Q: The target is a DUF952 domain-containing protein from Streptomyces: MPEPTPTPDPSLTPTPDPTTPILHLTERVLWDEARARGVYEMSTRGRTLQEEGFVHCSTAAQLPATAATFYADLDDLVVLVIDPALLGVPVRYEAARPGGEEFPHVYGPIPVAAVVEARAWPQA

The starting design is a 63-residue minibinder: DEERIIEELIEIVRRRLRRRKDPLMEKPFENFLKFRQRLKESGEDNFEELISGLEYLLIFLRN

The predicted pose of the binder on its target:
Amino acid sequence: MPEPTPTPDPSLTPTPDPTTPILHLTERVLWDEARARGVYEMSTRGRTLQEEGFVHCSTAAQLPATAATFYADLDDLVVLVIDPALLGVPVRYEAARPGGEEFPHVYGPIPVAAVVEARAWPQA
Amino acid sequence: DEERIIEELIEIVRRRLRRRKDPLMEKPFENFLKFRQRLKESGEDNFEELISGLEYLLIFLRN
């Protein structure tokens, strides 16, 4: 398996199905810039991957709260649908605190090729 | 008890925002408080969505 980084023990926290897409909500302008460069290197709300240490992502169930909290004041948003098998960097499901809700964190740049769909938020 | 959990997390976020002076997270916290207020006005209480928003904020304010 090409997963050399430590992952949470499944007996401690349930791992979502490995085919579950990872979603990242972002501004269209940031996605356009990433497409020009070939990699996406931002996180949430203008914080960079370098500043945060990971790209903070969401499951489909988590996305409405992410949008309402982090992006309600912004327009022209896109959801990046990411195939984790195409990432080439570790994905960790992590919470802010023990027992808290876990979010997928991508520990490295996201290749544009790993983004299998970019769709408007909210969908038209 | 769900309301107490929400209030405790809000106070943690508020305290951490003051300490960090993080301008990028000020607007998201404002958005969250408005979102919570709109849910109260509609008569809906979506604990899972409120917790998710607060947990996301706490990740960015973890230090």

Where do they meet?

A: The binder's second and third helices cover a patch formed by target Phe54, His56, Thr69, Phe70 and Phe103, bordered by charged Arg47, Glu52, Asp73, Arg97 and Glu101. All structures and binding effects here are predictions, so experiments might show something different.

Q: The first round combines Leu9→Asp, Asp22→Gln and Tyr56→Gln. Leu9 grazes target Arg97, Asp22 forms a salt bridge with target Arg47, and Tyr56 hydrogen-bonds to target Thr44 amid aromatic rings. Do these mutations leave binding unchanged?

A: No, predicted binding drops sharply, and the start remains the current lead. The variant cannot be placed reliably on the target, so contacts cannot identify the cause.

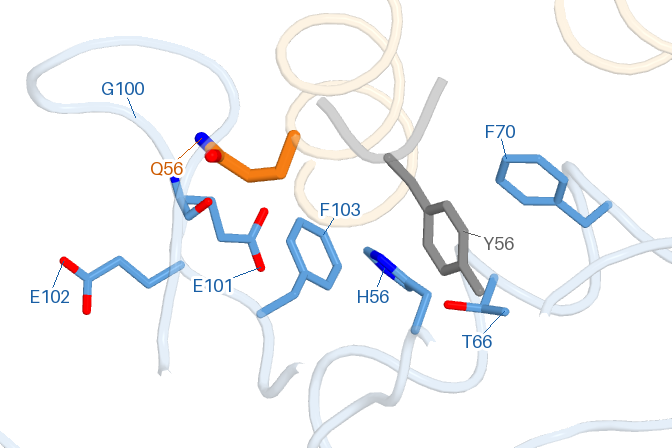
Tyr56→Gln is overlaid on the starting pose, with the old side chain gray, the new one orange, and target residues including His56, Thr66 and Phe70 blue. Each close-up shows one of several predicted models, with close polar atoms joined by dashes; the text counts only contacts that most of the models share.

Q: Glu55, in helix 3, forms a salt bridge with target Arg97 and touches target Glu101. Does Glu55→Thr improve complementarity?

A: No, modelled binding is essentially unchanged, so Glu55 stays. Threonine loses the bridge but rests against target Glu101 and Phe103, which may compensate.

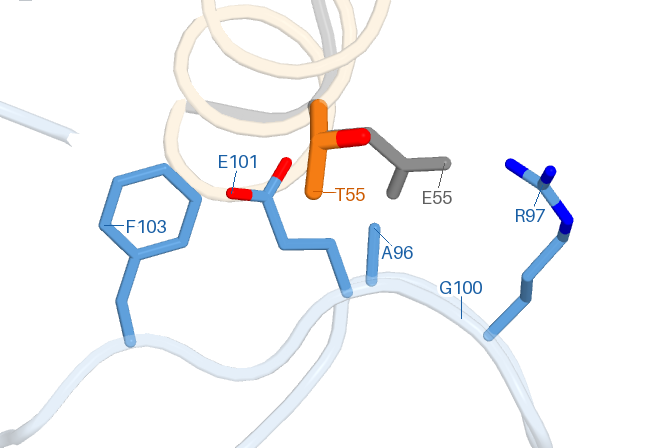
Glu55→Thr is shown beside target Arg97, Glu101 and Phe103.

Q: Leu57, in the same helix, lies against target Thr69 and Phe70. What is the expected outcome of Leu57→Asp?

A: Probably diminished binding, so leucine stays. Aspartate only grazes target Phe70, and a short, charged side chain likely suits that nonpolar surface poorly.

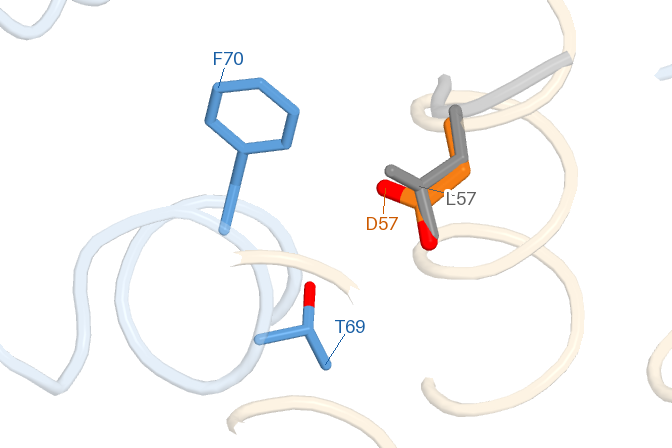
Leu57→Asp is shown with target Thr69 and Phe70.

Q: Arg15, in helix 1, has no lasting target contact. Tell me what Arg15→Glu does to affinity.

A: It raises predicted affinity, and this variant becomes the current lead. Glutamate makes no lasting contact either, so the interface doesn't explain the gain. It might ease repulsion within the binder's arginine-rich first helix.

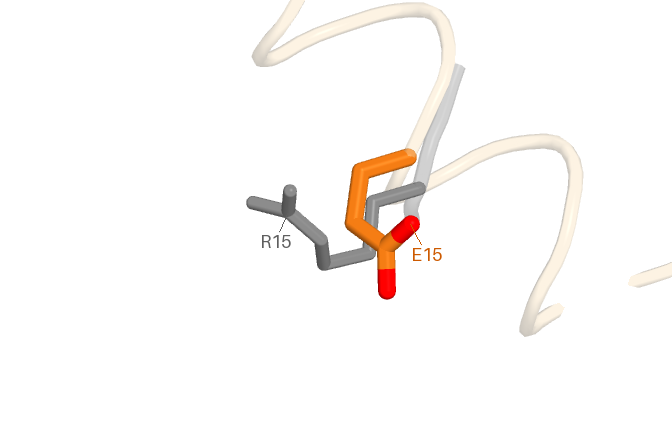
Arg15→Glu is shown with no target residue close enough to draw.

Q: Leu9, also in helix 1, just brushes target Arg97. Is Leu9→Phe predicted to strengthen or weaken binding?

A: Neither; predicted binding stays about the same, and leucine remains. The ring settles against target Arg97, but binder Arg62 loses its salt bridge to target Glu52, perhaps cancelling any benefit.

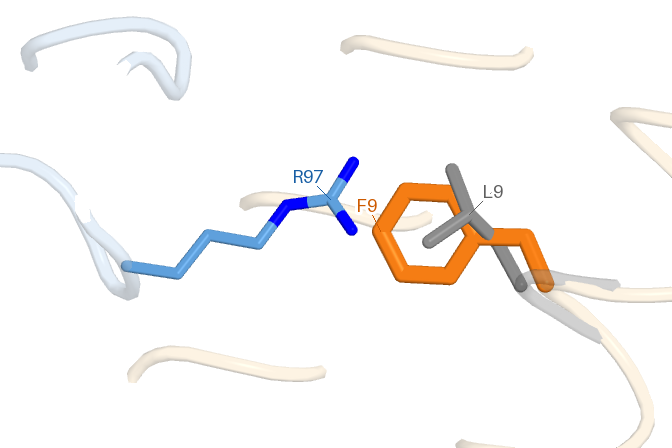
Leu9→Phe is shown beside target Arg97.

Q: Tyr56, in helix 3, hydrogen-bonds to target Thr44 and touches target His56, Thr66, Phe70 and Phe103. Does Tyr56→Gln alone leave binding unchanged?

A: No, predicted binding goes up, and Gln56 joins the current lead. It keeps those four neighbours and trades the Thr44 bond for bonds to target His56 and Thr66. Its amide seems to suit this partly polar pocket, suggesting that the first round's loss involves the other mutations.

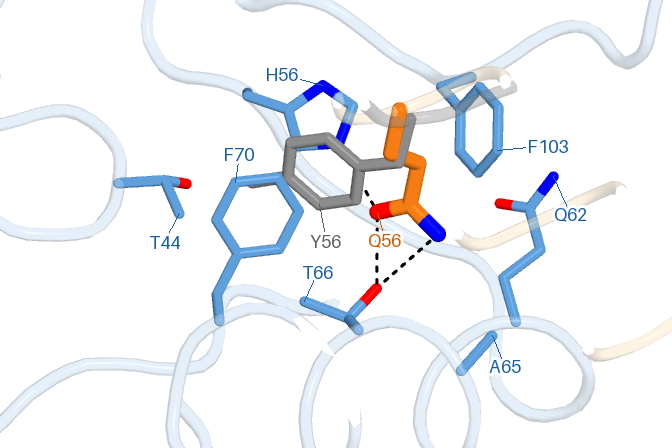
Tyr56→Gln is shown among target Thr44, His56, Thr66, Phe70 and Phe103.

Q: Asn31, in helix 2, hydrogen-bonds to the target's Thr69 backbone and Asp73. Ser52 bonds to target Glu101, and Arg62, in the tail, pairs with target Glu52. Do Asn31→Leu, Ser52→Tyr and Arg62→Trp together improve complementarity?

A: No, computed binding worsens greatly, and none is kept. Leu31 touches target Ala72 and Asp73, Tyr52 reaches target Gln62 and Ala65, and Trp62 merely skims target Ala95. The new packing probably cannot replace the lost polar bonds, though no single mutation can be blamed.

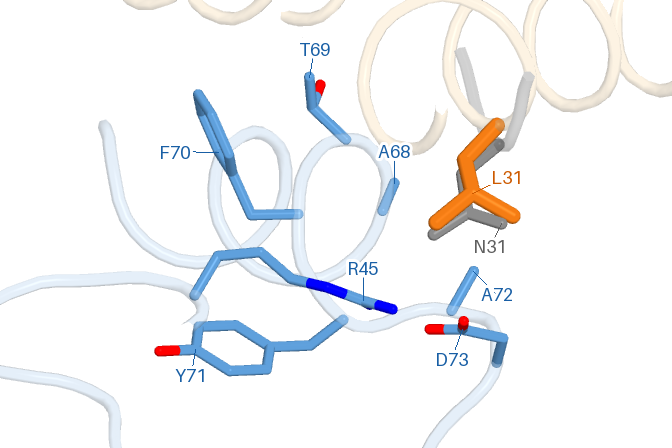
Asn31→Leu is shown near target Thr69, Ala72 and Asp73.

Q: In helix 2, Met25 touches target Arg47 and Phe70, and Pro28 touches target Arg45 and Phe70. Glu55 still pairs with target Arg97. What should we expect from Met25→Gly, Pro28→Phe and Glu55→Asp?

A: Probably improved binding, and all three enter the current lead. Gly25 loses contact, Phe28 keeps proline's partners, and Asp55 retains the bridge while fitting against target Glu101 and Phe103. Binder Lys27 also gains a salt bridge to target Asp73. Better packing may explain the gain, but the credit belongs to the combination.

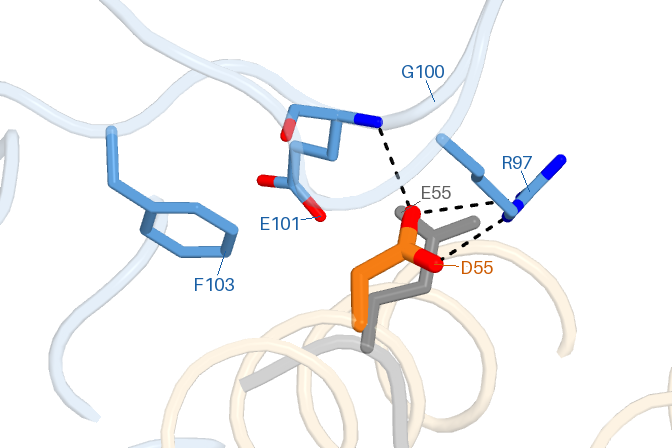
Glu55→Asp is shown with target Arg97, Glu101 and Phe103.

Q: Phe28 rests on target Arg45 and Phe70, Gln56 bonds to target His56 and Thr66, and Ile59, in helix 3, nestles among target Phe54, Ala96, Phe103 and His105. Tell me what Phe28→Trp, Gln56→Phe and Ile59→Tyr do to affinity.

A: They lower predicted affinity steeply and are discarded. Trp28 keeps the same partners, Phe56 occupies the pocket without hydrogen bonds, and Tyr59 bonds to target Glu94 but leaves Phe103. Lost pocket bonds and extra bulk could both contribute.

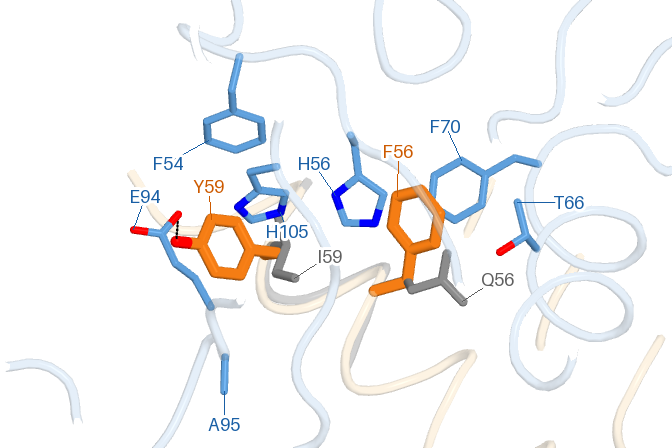
Ile59→Tyr and Gln56→Phe are shown among target Phe54, His56, Thr66 and Glu94.

Q: Arg20, in a binder loop, sits near the similarly charged target Arg47. Is Arg20→Val predicted to strengthen or weaken binding?

A: Neither; predicted binding holds roughly level, so arginine stays. Valine removes the charge and makes no lasting contact, suggesting that this repulsion costs little.

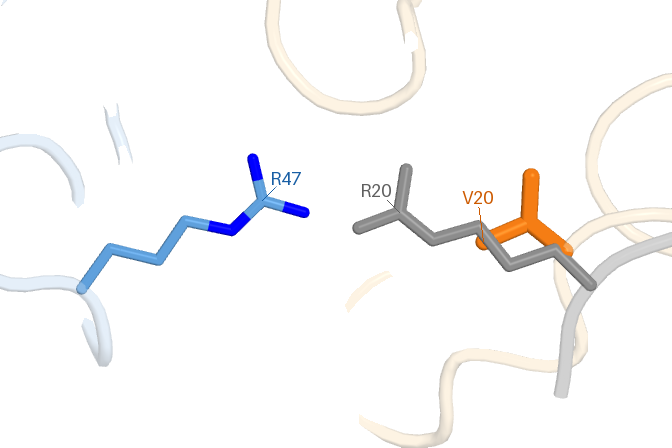
Arg20→Val is shown near target Arg47.

Q: Leu24 touches target Gly46, Phe28 touches target Arg45 and Phe70, and Gly53, in helix 3, grazes target Ala65 and Thr69. Do Leu24→Ala, Phe28→Leu and Gly53→Tyr leave binding unchanged?

A: No, modelled binding falls a long way, and the current lead stands. Ala24 loses contact, Leu28 keeps its partners, and Tyr53 bonds to the target's Ala68 backbone. Binder Asn31 loses target Thr69, and binder Lys27 loses its salt bridge. The tyrosine may crowd helix 2, though its effect isn't isolated.

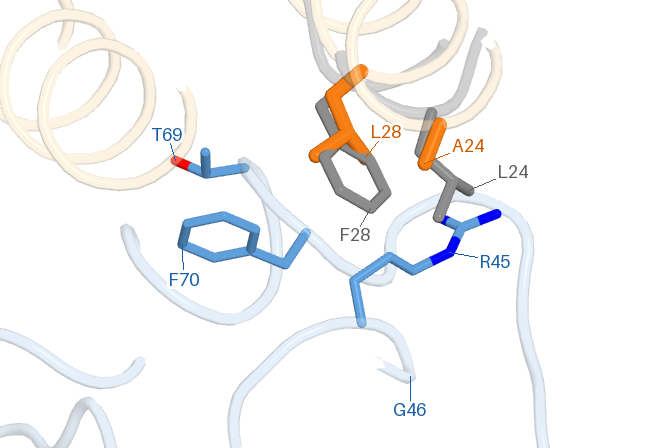
Phe28→Leu and Leu24→Ala are shown with target Arg45, Gly46 and Phe70.

Q: Phe60, late in helix 3, lies against target Thr44, Arg47 and Phe70. Does Phe60→Gln improve complementarity?

A: No, predicted binding is about the same, and Phe60 remains. Glutamine still touches target Arg47 and Phe70 and preserves the backbone hydrogen bond to Arg47, so the ring appears dispensable.

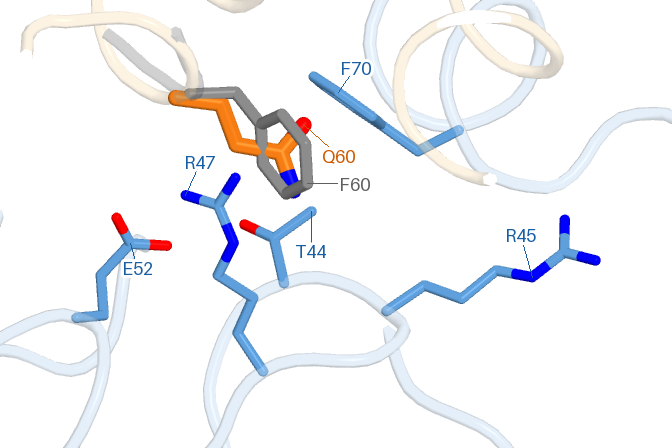
Phe60→Gln is shown beside target Thr44, Arg47 and Phe70.

Q: Ile59 contacts target Phe54, Ala96, Phe103 and His105. What is the expected outcome of Ile59→Met?

A: Probably unchanged binding, so isoleucine stays. Methionine exchanges target Phe103 for Ala95, apparently an even trade of nonpolar contacts.

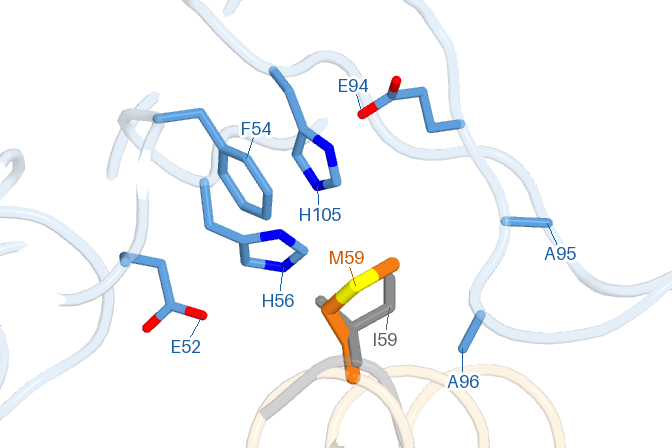
Ile59→Met is shown among target Phe54, Ala95, Ala96 and His105.

Q: Phe28 and Phe60 both touch target Phe70, while Asn31 bonds to target Thr69 and Asp73. Tell me what Phe28→Leu, Asn31→Val and Phe60→Trp do to affinity.

A: They lower computed affinity severely and are dropped. No dependable bound structure emerges, leaving the cause uncertain, although valine's side chain cannot form asparagine's hydrogen bonds.

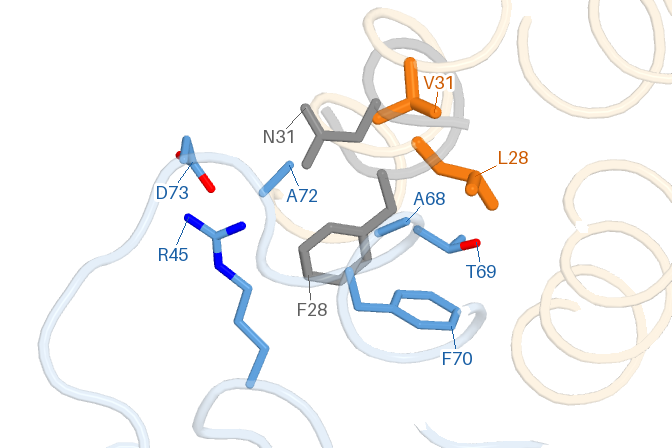
Asn31→Val and Phe28→Leu are shown near target Arg45, Thr69, Phe70 and Asp73.

Q: Leu33, in helix 2, makes no consistent target contact. Is Leu33→Met predicted to strengthen or weaken binding?

A: Neither; predicted binding is much the same, and leucine is retained. Methionine also stays off the target, which likely explains why this conservative mutation matters little.

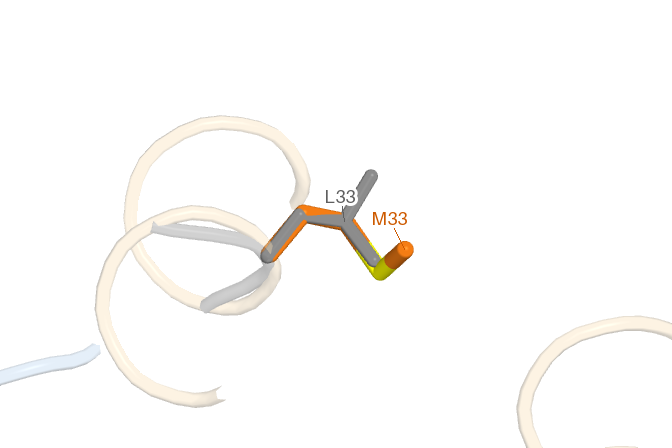
Leu33→Met is shown with no target residue within drawing range.

Q: Leu9 now rests against target Arg97, Asn31 bonds to target Thr69 and Asp73, and Ile59's partners include target Phe54 and Phe103. Do Leu9→Ile, Asn31→Glu and Ile59→Met leave binding unchanged?

A: No, predicted binding goes down, so none is adopted. Ile9 only brushes target Arg97, Glu31 loses the hydrogen bonds, and Met59 leaves both phenylalanines. Since Ile59→Met alone is neutral, the other mutations or their combination are likelier causes.

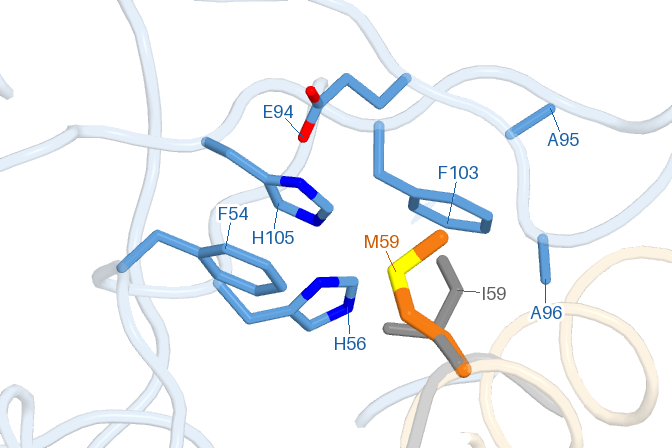
Ile59→Met is shown with target Phe54, Ala96, Phe103 and His105.

Q: Which design comes out best overall?

A: The one carrying Arg15→Glu, Met25→Gly, Pro28→Phe, Glu55→Asp and Tyr56→Gln. It has a confidently modelled interface and far better predicted binding than the start: DEERIIEELIEIVRERLRRRKDPLGEKFFENFLKFRQRLKESGEDNFEELISGLDQLLIFLRN

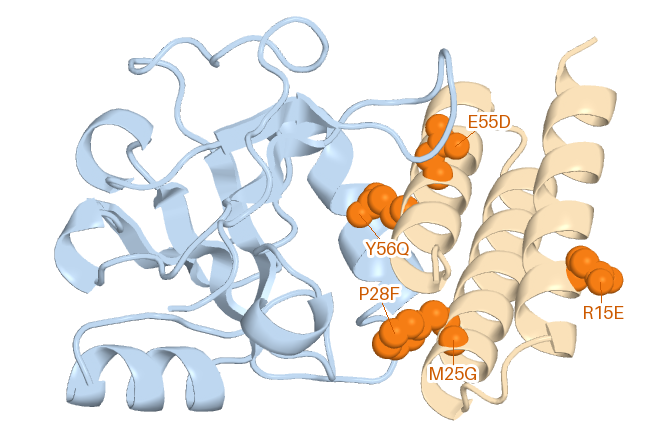
The final complex shows the target in pale blue and the binder in pale orange, with side chains that differ from the start as orange spheres.

Q: What does this target want from a binder?

A: The predictions favor hydrogen bonds set among nonpolar contacts. On binder helix 3, that means Gln56 reaching target His56 and Thr66, leucine rather than aspartate at 57, and isoleucine or methionine at 59. Position 60 accepts phenylalanine or glutamine. Asp55 pairs with target Arg97, though a bridge there seems optional.

On helix 2, they favor Phe28 against target Arg45 and Phe70, a gain seen only alongside Gly25 and Asp55, and Asn31 bonding to target Thr69 and Asp73. Every replacement of Asn31 fares worse, though always with other mutations present. Away from the interface, glutamate is preferred to arginine at binder position 15.

The predictions argue against trading polar bonds for hydrophobic bulk and, more tentatively, against large aromatic rings at binder positions 53 and 59.